A phenylalanine lies on one of the target's strands, with an arginine and a glutamate nearby, giving this site an aromatic patch bordered by opposite charges. The target is a bacterial AraC-type arabinose-binding/dimerisation domain-containing protein, and the binder is a 71-residue minibinder. Every structure here is predicted, and every verdict on binding is computed from those structures rather than measured.

Target sequence: MIKVTHLKPEFKDVRGAITRILNEPKIKINAILRITQKPGTIRGNHYHKKDYHWVYCESGKFRYFEKSMKVKSGRVTSVILKPGDLVLSHPHIAHAMEAITDTVFWAITTEKRQQASYEADTVKLDIVGKK

Starting binder: GDQEEMSLGEFFARLVRSALIEGDRAGAIATIDEYLEKAESEAEVQDFASHLRALGLDEMARLALEMRRRQ

Computed backbone of the complex, before any changes:
Amino acid sequence: MIKVTHLKPEFKDVRGAITRILNEPKIKINAILRITQKPGTIRGNHYHKKDYHWVYCESGKFRYFEKSMKVKSGRVTSVILKPGDLVLSHPHIAHAMEAITDTVFWAITTEKRQQASYEADTVKLDIVGKK
Amino acid sequence: GDQEEMSLGEFFARLVRSALIEGDRAGAIATIDEYLEKAESEAEVQDFASHLRALGLDEMARLALEMRRRQ
């Protein structure tokens, strides 16, 4: 099951609000990406060997999909993410993001985002079950 | 919760739509071919085609069934 954290402001006053998006003091964060996506398009459709990453919805909404690569071909689970929602994508869990509206989301990652290391860590699923 | 489960056929139909939105017809056809290589039954192929039609992709559904017959 996909665990969705619904982030809420932990502090508000006349100036605005503070919302803690991530507080993982024992985990090294190596990259933060802000991603825009047009309605109906899908990003991801892959899994990572080592990367953990949090997906945070800033604006719009999108459908987040998961499939465990540890089980046989079968079902894909999805959930709609809305502003303030956060999920953690685990290694060896295939994932994809389908924008429902114009969407902005963040990926906060434990592996660095350089081309060679990213490609070595990423297994594309355009060919599900061929591997 | 509000979580949904879907078949691989539905997921691949969404991938086909995504490719077409990007103007990538070759990618859409390649995605159809990928699904057909993994489908183990006619029921799975018909499930995929029905999801393509549900997304308004009737041409892709007809093509998928034609490609299946050539296997």

Each round makes one or more swaps in the incumbent, the best binder so far.

## Round 1

Would you call p.Arg17Lys + p.Ser18Ala a gain or a loss for binding? A predicted loss. In the binder's first helix, Arg17 forms a salt bridge with target Glu98, while Ser18 rests against target Thr41 and Ile42 and hydrogen-bonds to the Ile42 backbone. The variant cannot be placed reliably, so its contacts are unknown. Lysine keeps the charge but lacks arginine's forked tip, and alanine has no hydroxyl. Either could matter.

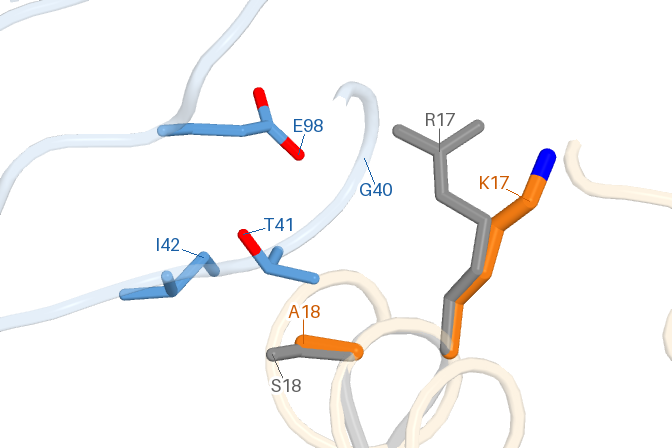
p.Arg17Lys + p.Ser18Ala laid onto the incumbent's pose near target Thr41, Ile42 and Glu98, with old side chains gray, new ones orange and target residues blue. Each close-up shows one of several predicted models, with close polar atoms joined by dashes; some don't hold up in repeat predictions, and the text doesn't count them.

## Round 2

How would you summarise the effect of p.Glu5Leu + p.Phe11Tyr + p.Phe12Leu? Reduced binding is predicted. Glu5, on the binder's strand, pairs with target Arg75. In the first helix, Phe11 nestles among target Asn45, Phe65, Val76 and Ala96, and Phe12 covers target Val128. No dependable pose emerges. Removing a charge or pushing a hydroxyl into a largely nonpolar patch could be costly, but the swaps cannot be separated.

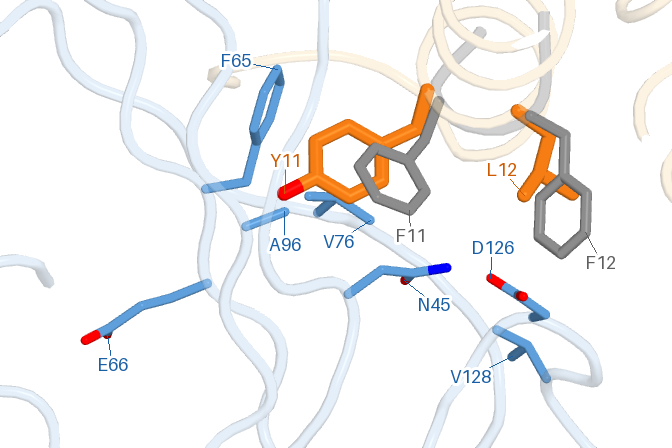
p.Phe11Tyr and p.Phe12Leu overlaid on the incumbent's pose, with target Asn45, Phe65, Val76, Ala96 and Val128.

## Round 3

What does p.Ser18Glu + p.Glu34Gln do to affinity? It lowers it, by prediction. Glu34, in the binder's second helix, lies against target Asp126, so neutralising it looks harmless. Glutamate at 18, however, is longer than serine and cannot donate a hydrogen bond to the target's Ile42 backbone. That makes it the likelier culprit, although the variant's placement is too uncertain to tell.

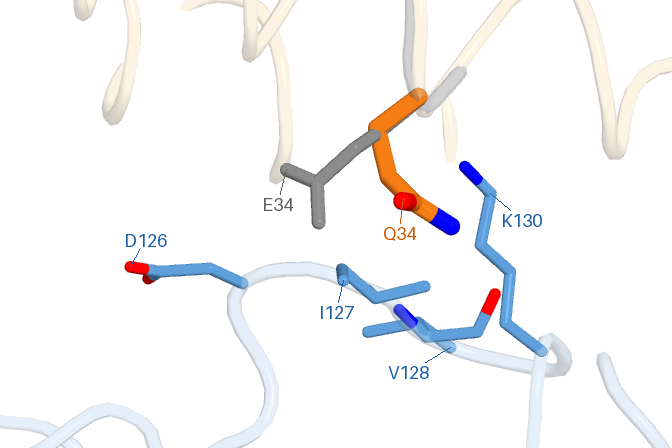
p.Glu34Gln set on the incumbent's pose beside target Asp126, Ile127, Val128 and Lys130.

## Round 4

Is p.Met6Tyr + p.Phe11His + p.Arg17His a gain or a loss, in your view? Seemingly a loss, as modelled. The binder's Met6 touches target Phe65 and Val76, and its backbone pairs with that of Val76. Tyrosine is bulkier and stiffer, histidine at 11 is more polar than phenylalanine, and histidine at 17 is probably too short and too weakly charged to hold target Glu98. With no trustworthy pose, blame stays unassigned.

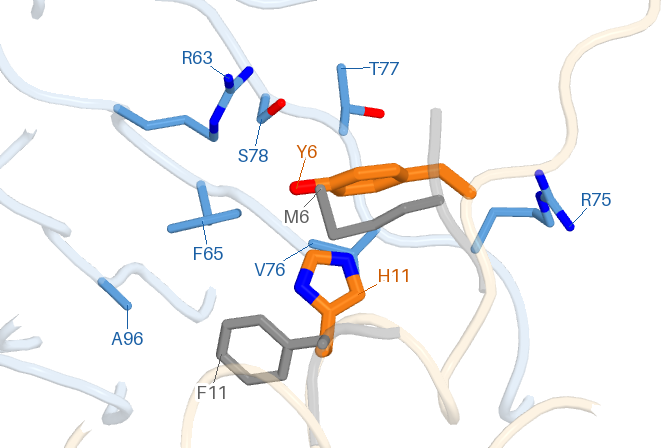
p.Met6Tyr and p.Phe11His superimposed on the incumbent's pose near target Phe65, Val76 and Ala96.

## Round 5

What is the binding consequence of p.Phe11Tyr + p.Arg14Gln + p.Glu34Arg? Weaker predicted binding. Arg14, in the binder's first helix, leans on target Phe65 and bridges to Glu98, despite the like charge of target Arg63 nearby. Glutamine gives up both the repulsion and the salt bridge. Arginine at 34 could suit target Asp126, but the complex is too uncertain to show it. Tyrosine at 11 has now appeared in two losing variants.

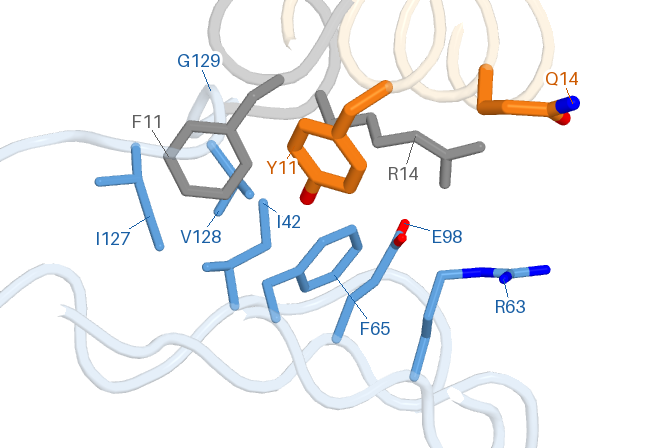
Close-up of p.Phe11Tyr and p.Arg14Gln with target Ile42, Arg63, Phe65 and Glu98.

## Round 6

A basic question: what does p.Asp2Trp + p.Gln3Trp do to affinity? It is expected to reduce it. In the binder's opening loop, Asp2 only grazes target Val79, while Gln3 contacts Met1, Ile2 and Val79 and hydrogen-bonds to the Ile2 backbone. The variant finds no convincing position. Adjacent indole rings may be too bulky here, and the glutamine's polar contact may be missed.

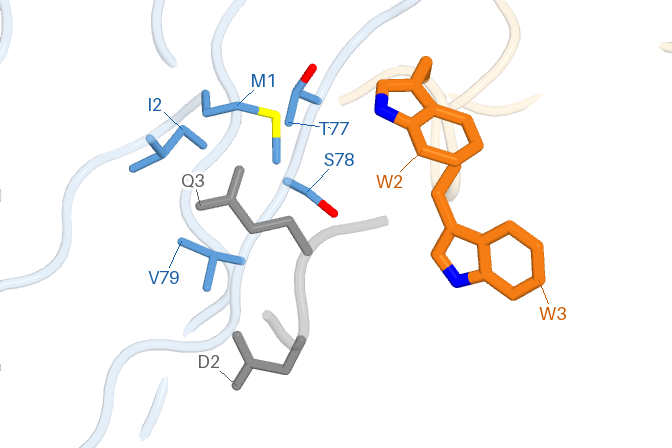
p.Asp2Trp + p.Gln3Trp laid onto the incumbent's pose beside target Met1, Ile2 and Val79.

## Round 7

Does p.Phe11Leu + p.Arg17Leu help or hurt? It hurts predicted binding. Leucine keeps binder position 11 nonpolar but offers no flat ring to the patch around target Phe65. At 17 it cannot form the salt bridge with target Glu98. The binding mode is again unresolved, and either change could be responsible. The starting design remains the incumbent.

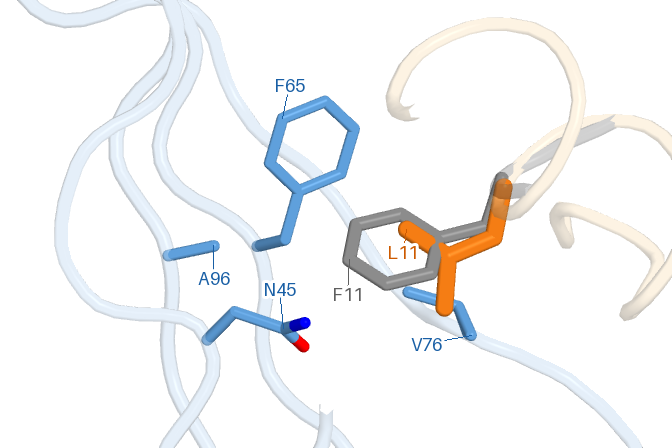
p.Phe11Leu overlaid on the incumbent's pose among target Asn45, Phe65, Val76 and Ala96.

## Round 8

How would you sum up p.Lys38Gln? Enhanced binding, by prediction. Lys38, in the binder's second helix, lies on target Val128 and Gly129, whereas glutamine lies on Ile127 and Val128. A neutral side chain plausibly sits more comfortably against these nonpolar residues. This swap acts alone, so it earns the credit and joins the incumbent.

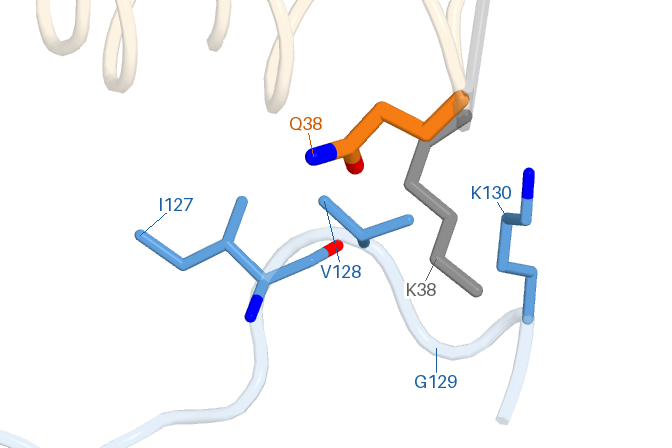
p.Lys38Gln beside target Ile127, Val128, Gly129 and Lys130.

## Round 9

Where does p.Glu4Val + p.Glu37Lys take affinity? Upward, in the prediction. Valine at binder position 4 gives up a salt bridge with target Arg63 but keeps the backbone pairing with Ser78. In the second helix, Glu37 touches target Val128 and bridges to Lys130, while its replacement makes no lasting contact. These lost contacts do not explain a gain, though valine's preference for strands might. Both swaps carry forward.

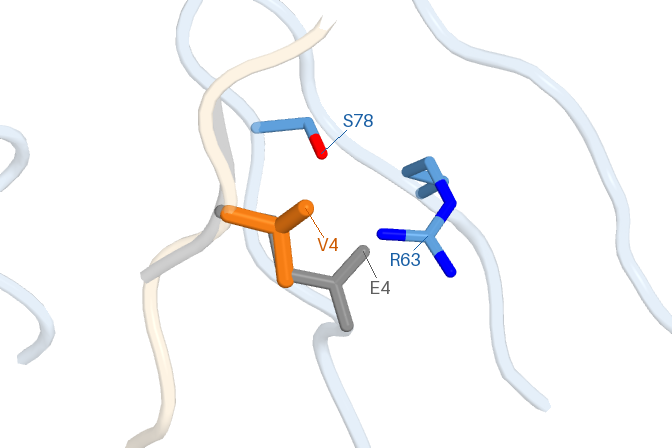
p.Glu4Val with target Arg63 and Ser78.

## Round 10

Would you judge p.Leu8Gly a gain or a loss? A computed loss. Leu8, early in the binder's first helix, rests on target Gly74 and shares a backbone hydrogen bond with it. Glycine keeps neither contact and merely brushes target Val128. Removing the side chain probably costs packing and may loosen the helix. The swap is dropped.

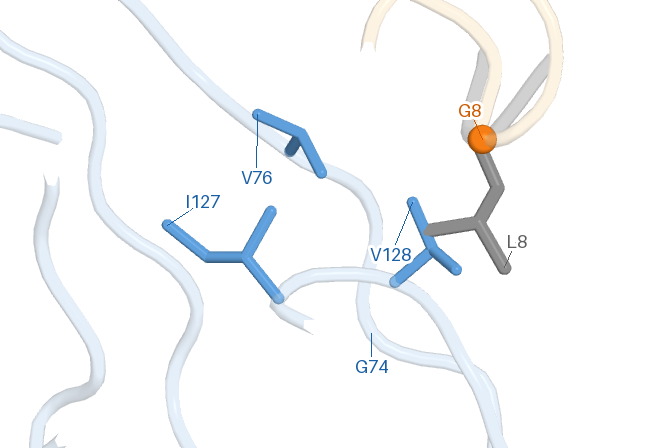
p.Leu8Gly near target Gly74, Val76, Ile127 and Val128.

## Round 11

What follows for binding from p.Ser7Thr + p.Phe12Thr + p.Glu22Gln? A predicted improvement. Threonine at binder loop position 7 skims target Gly74 and Arg75, just as serine does. Phe12 covers target Ile127 and Val128, while threonine reaches only Val128. Gln22, in the first helix, adds a faint touch on target Thr41. The contacts offer no clear cause, but position 12 evidently can do without a ring. All three swaps enter the incumbent.

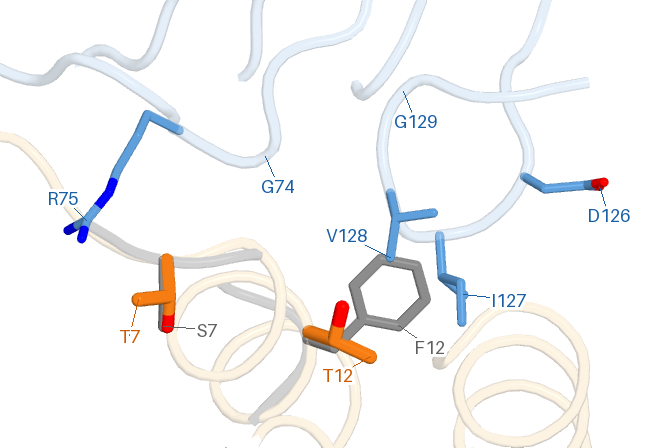
p.Ser7Thr and p.Phe12Thr with target Gly74, Arg75, Ile127 and Val128.

## Round 12

And what does p.Glu5Asn do to affinity? It lowers predicted affinity sharply. In this incumbent, binder Glu5 only grazes target Arg75, Val76 and Thr77. Asparagine gains a hydrogen bond to Thr77, and binder Glu34 settles against target Asp126. These contacts hardly explain so large a drop. Lost attraction to Arg75 is one possibility, and would also fit the earlier leucine variant. Glu5 stays.

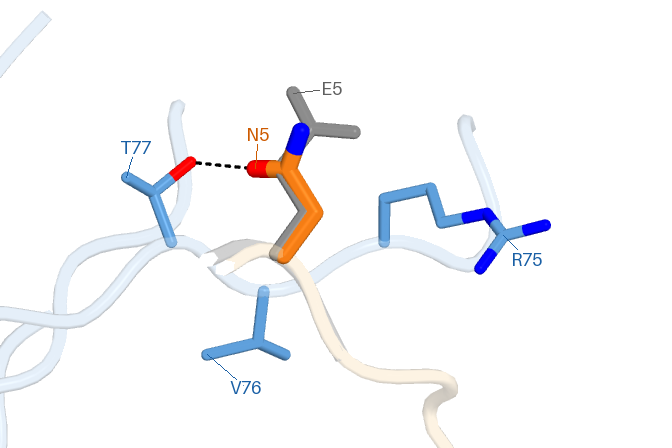
p.Glu5Asn beside target Arg75, Val76 and Thr77.

## Round 13

Is p.Phe11Tyr + p.Ser18Ile a gain or a loss for binding? A large predicted loss. Binder Phe11 here contacts target Phe65, Val76, Ala96 and Ile127, nonpolar surroundings with little to offer a hydroxyl. Isoleucine at 18 adds bulk and cannot replace serine's hydrogen bond to the target's Ile42 backbone. No credible pose results. Both positions look sensitive, although neither is changed alone.

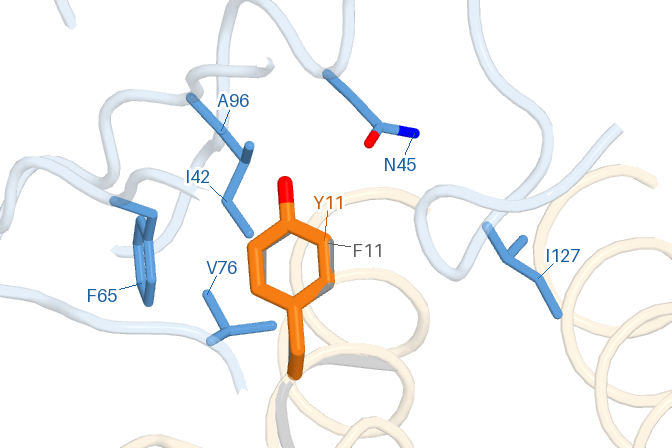
p.Phe11Tyr superimposed on the incumbent's pose near target Phe65, Val76, Ala96 and Ile127.

## Round 14

How would you summarise p.Gln3Thr + p.Glu34Arg? Stronger binding is expected. Threonine at binder position 3 touches less of the target than glutamine, but keeps Met1, Thr77 and the hydrogen bond to the Ile2 backbone. Arginine at 34 turns a like-charge encounter with target Asp126 into a salt bridge and also lies on Val128. Elsewhere, binder Leu8 loses its backbone bond to Gly74, and Val4 loses one to Ser78 while staying paired with it.

The charge reversal is the tempting explanation, though it is not isolated. It also appears in round 5, where its companion swaps may mask a benefit. Both swaps are kept.

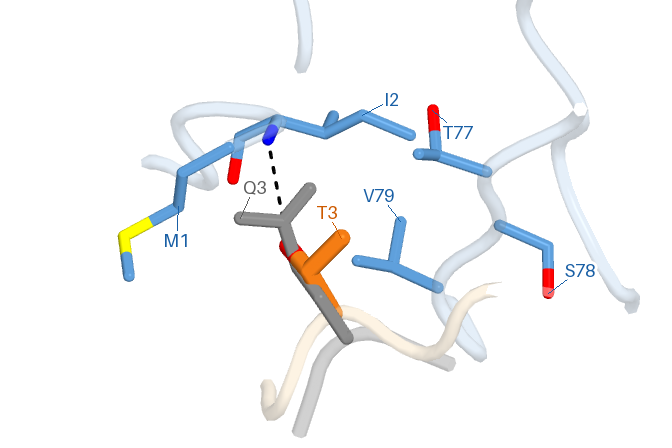
p.Gln3Thr among target Met1, Ile2, Thr77 and Val79.

## Round 15

What does p.Met6Trp + p.Leu15Ile do to affinity? It reduces it, as modelled. Tryptophan keeps the contacts of binder Met6, spreads onto target Arg63, Thr77 and Ser78, and hydrogen-bonds to Ser78. In the first helix, isoleucine at 15 holds target Ile42 but lets go of Asn45. Binder Ile21 gains Thr41, yet Leu8 leaves Val128 and Arg14 leaves Phe65. The larger ring or the branched isoleucine may shift the helix, offsetting the added contacts. Neither swap is kept.

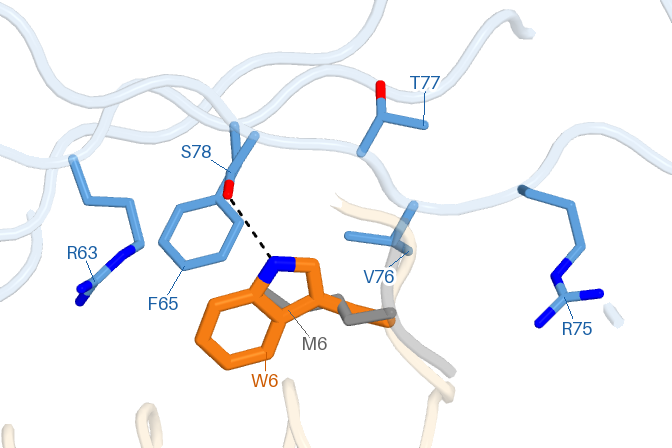
p.Met6Trp with target Arg63, Phe65, Val76, Thr77 and Ser78.

## Round 16

Would you expect a gain or a loss from p.Gly1His + p.Met6Asp? The prediction is a heavy loss. Binder Gly1 hydrogen-bonds through its backbone to target His6, and Met6 lies on target Phe65 and Val76. The variant cannot be positioned with any assurance. A short, charged aspartate probably suits that nonpolar surface poorly, though the histidine may contribute.

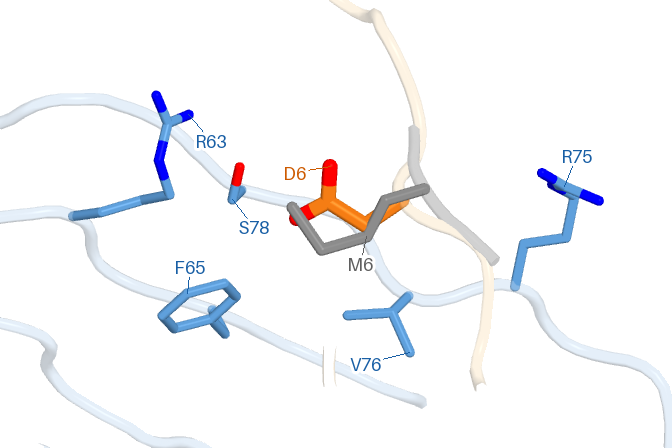
p.Met6Asp laid onto the incumbent's pose near target Arg63, Phe65 and Val76.

## The resulting design

The best design is the incumbent from round 14, carrying p.Gln3Thr + p.Glu4Val + p.Ser7Thr + p.Phe12Thr + p.Glu22Gln + p.Glu34Arg + p.Glu37Lys + p.Lys38Gln. Its predicted binding is far better than that of the start, and its interface is modelled with confidence.

Final binder: GDTVEMTLGEFTARLVRSALIQGDRAGAIATIDRYLKQAESEAEVQDFASHLRALGLDEMARLALEMRRRQ

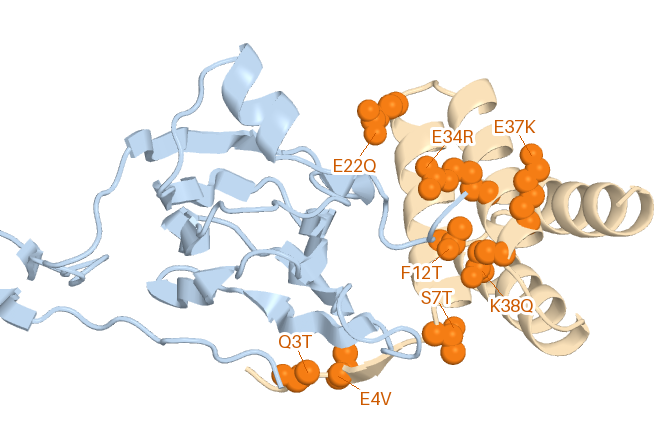
The whole final complex, with the target pale blue, the binder pale orange and side chains that differ from the start as orange spheres.

## What this target wants

The predictions favor a short binder strand whose backbone pairs with target Ser78 and Val76 through positions 4 and 6. Valine serves at 4, and glutamate at 5 forms a salt bridge with target Arg75 in the final model. Flexible, nonpolar Met6 and aromatic Phe11 cover the patch around target Phe65 and Val76.

Along the first helix, they favor leucines at 8 and 15, arginines at 14 and 17 facing target Glu98, and a small hydrogen-bond donor, serine, at 18 against the Ile42 backbone. Near the target's Asp126 to Val128 loop, they favor neutral glutamine at 38 and, less certainly, arginine at 34, with threonine sufficient at 12.

The clearest things to avoid are asparagine at 5 and glycine at 8, each tested alone. Every variant that replaces Met6, Phe11, Arg17 or Ser18 also fares worse, as does the one with tryptophans at 2 and 3, but these changes always come in combination. The predicted gains come from changes around the edges of the interface, with its centre left intact.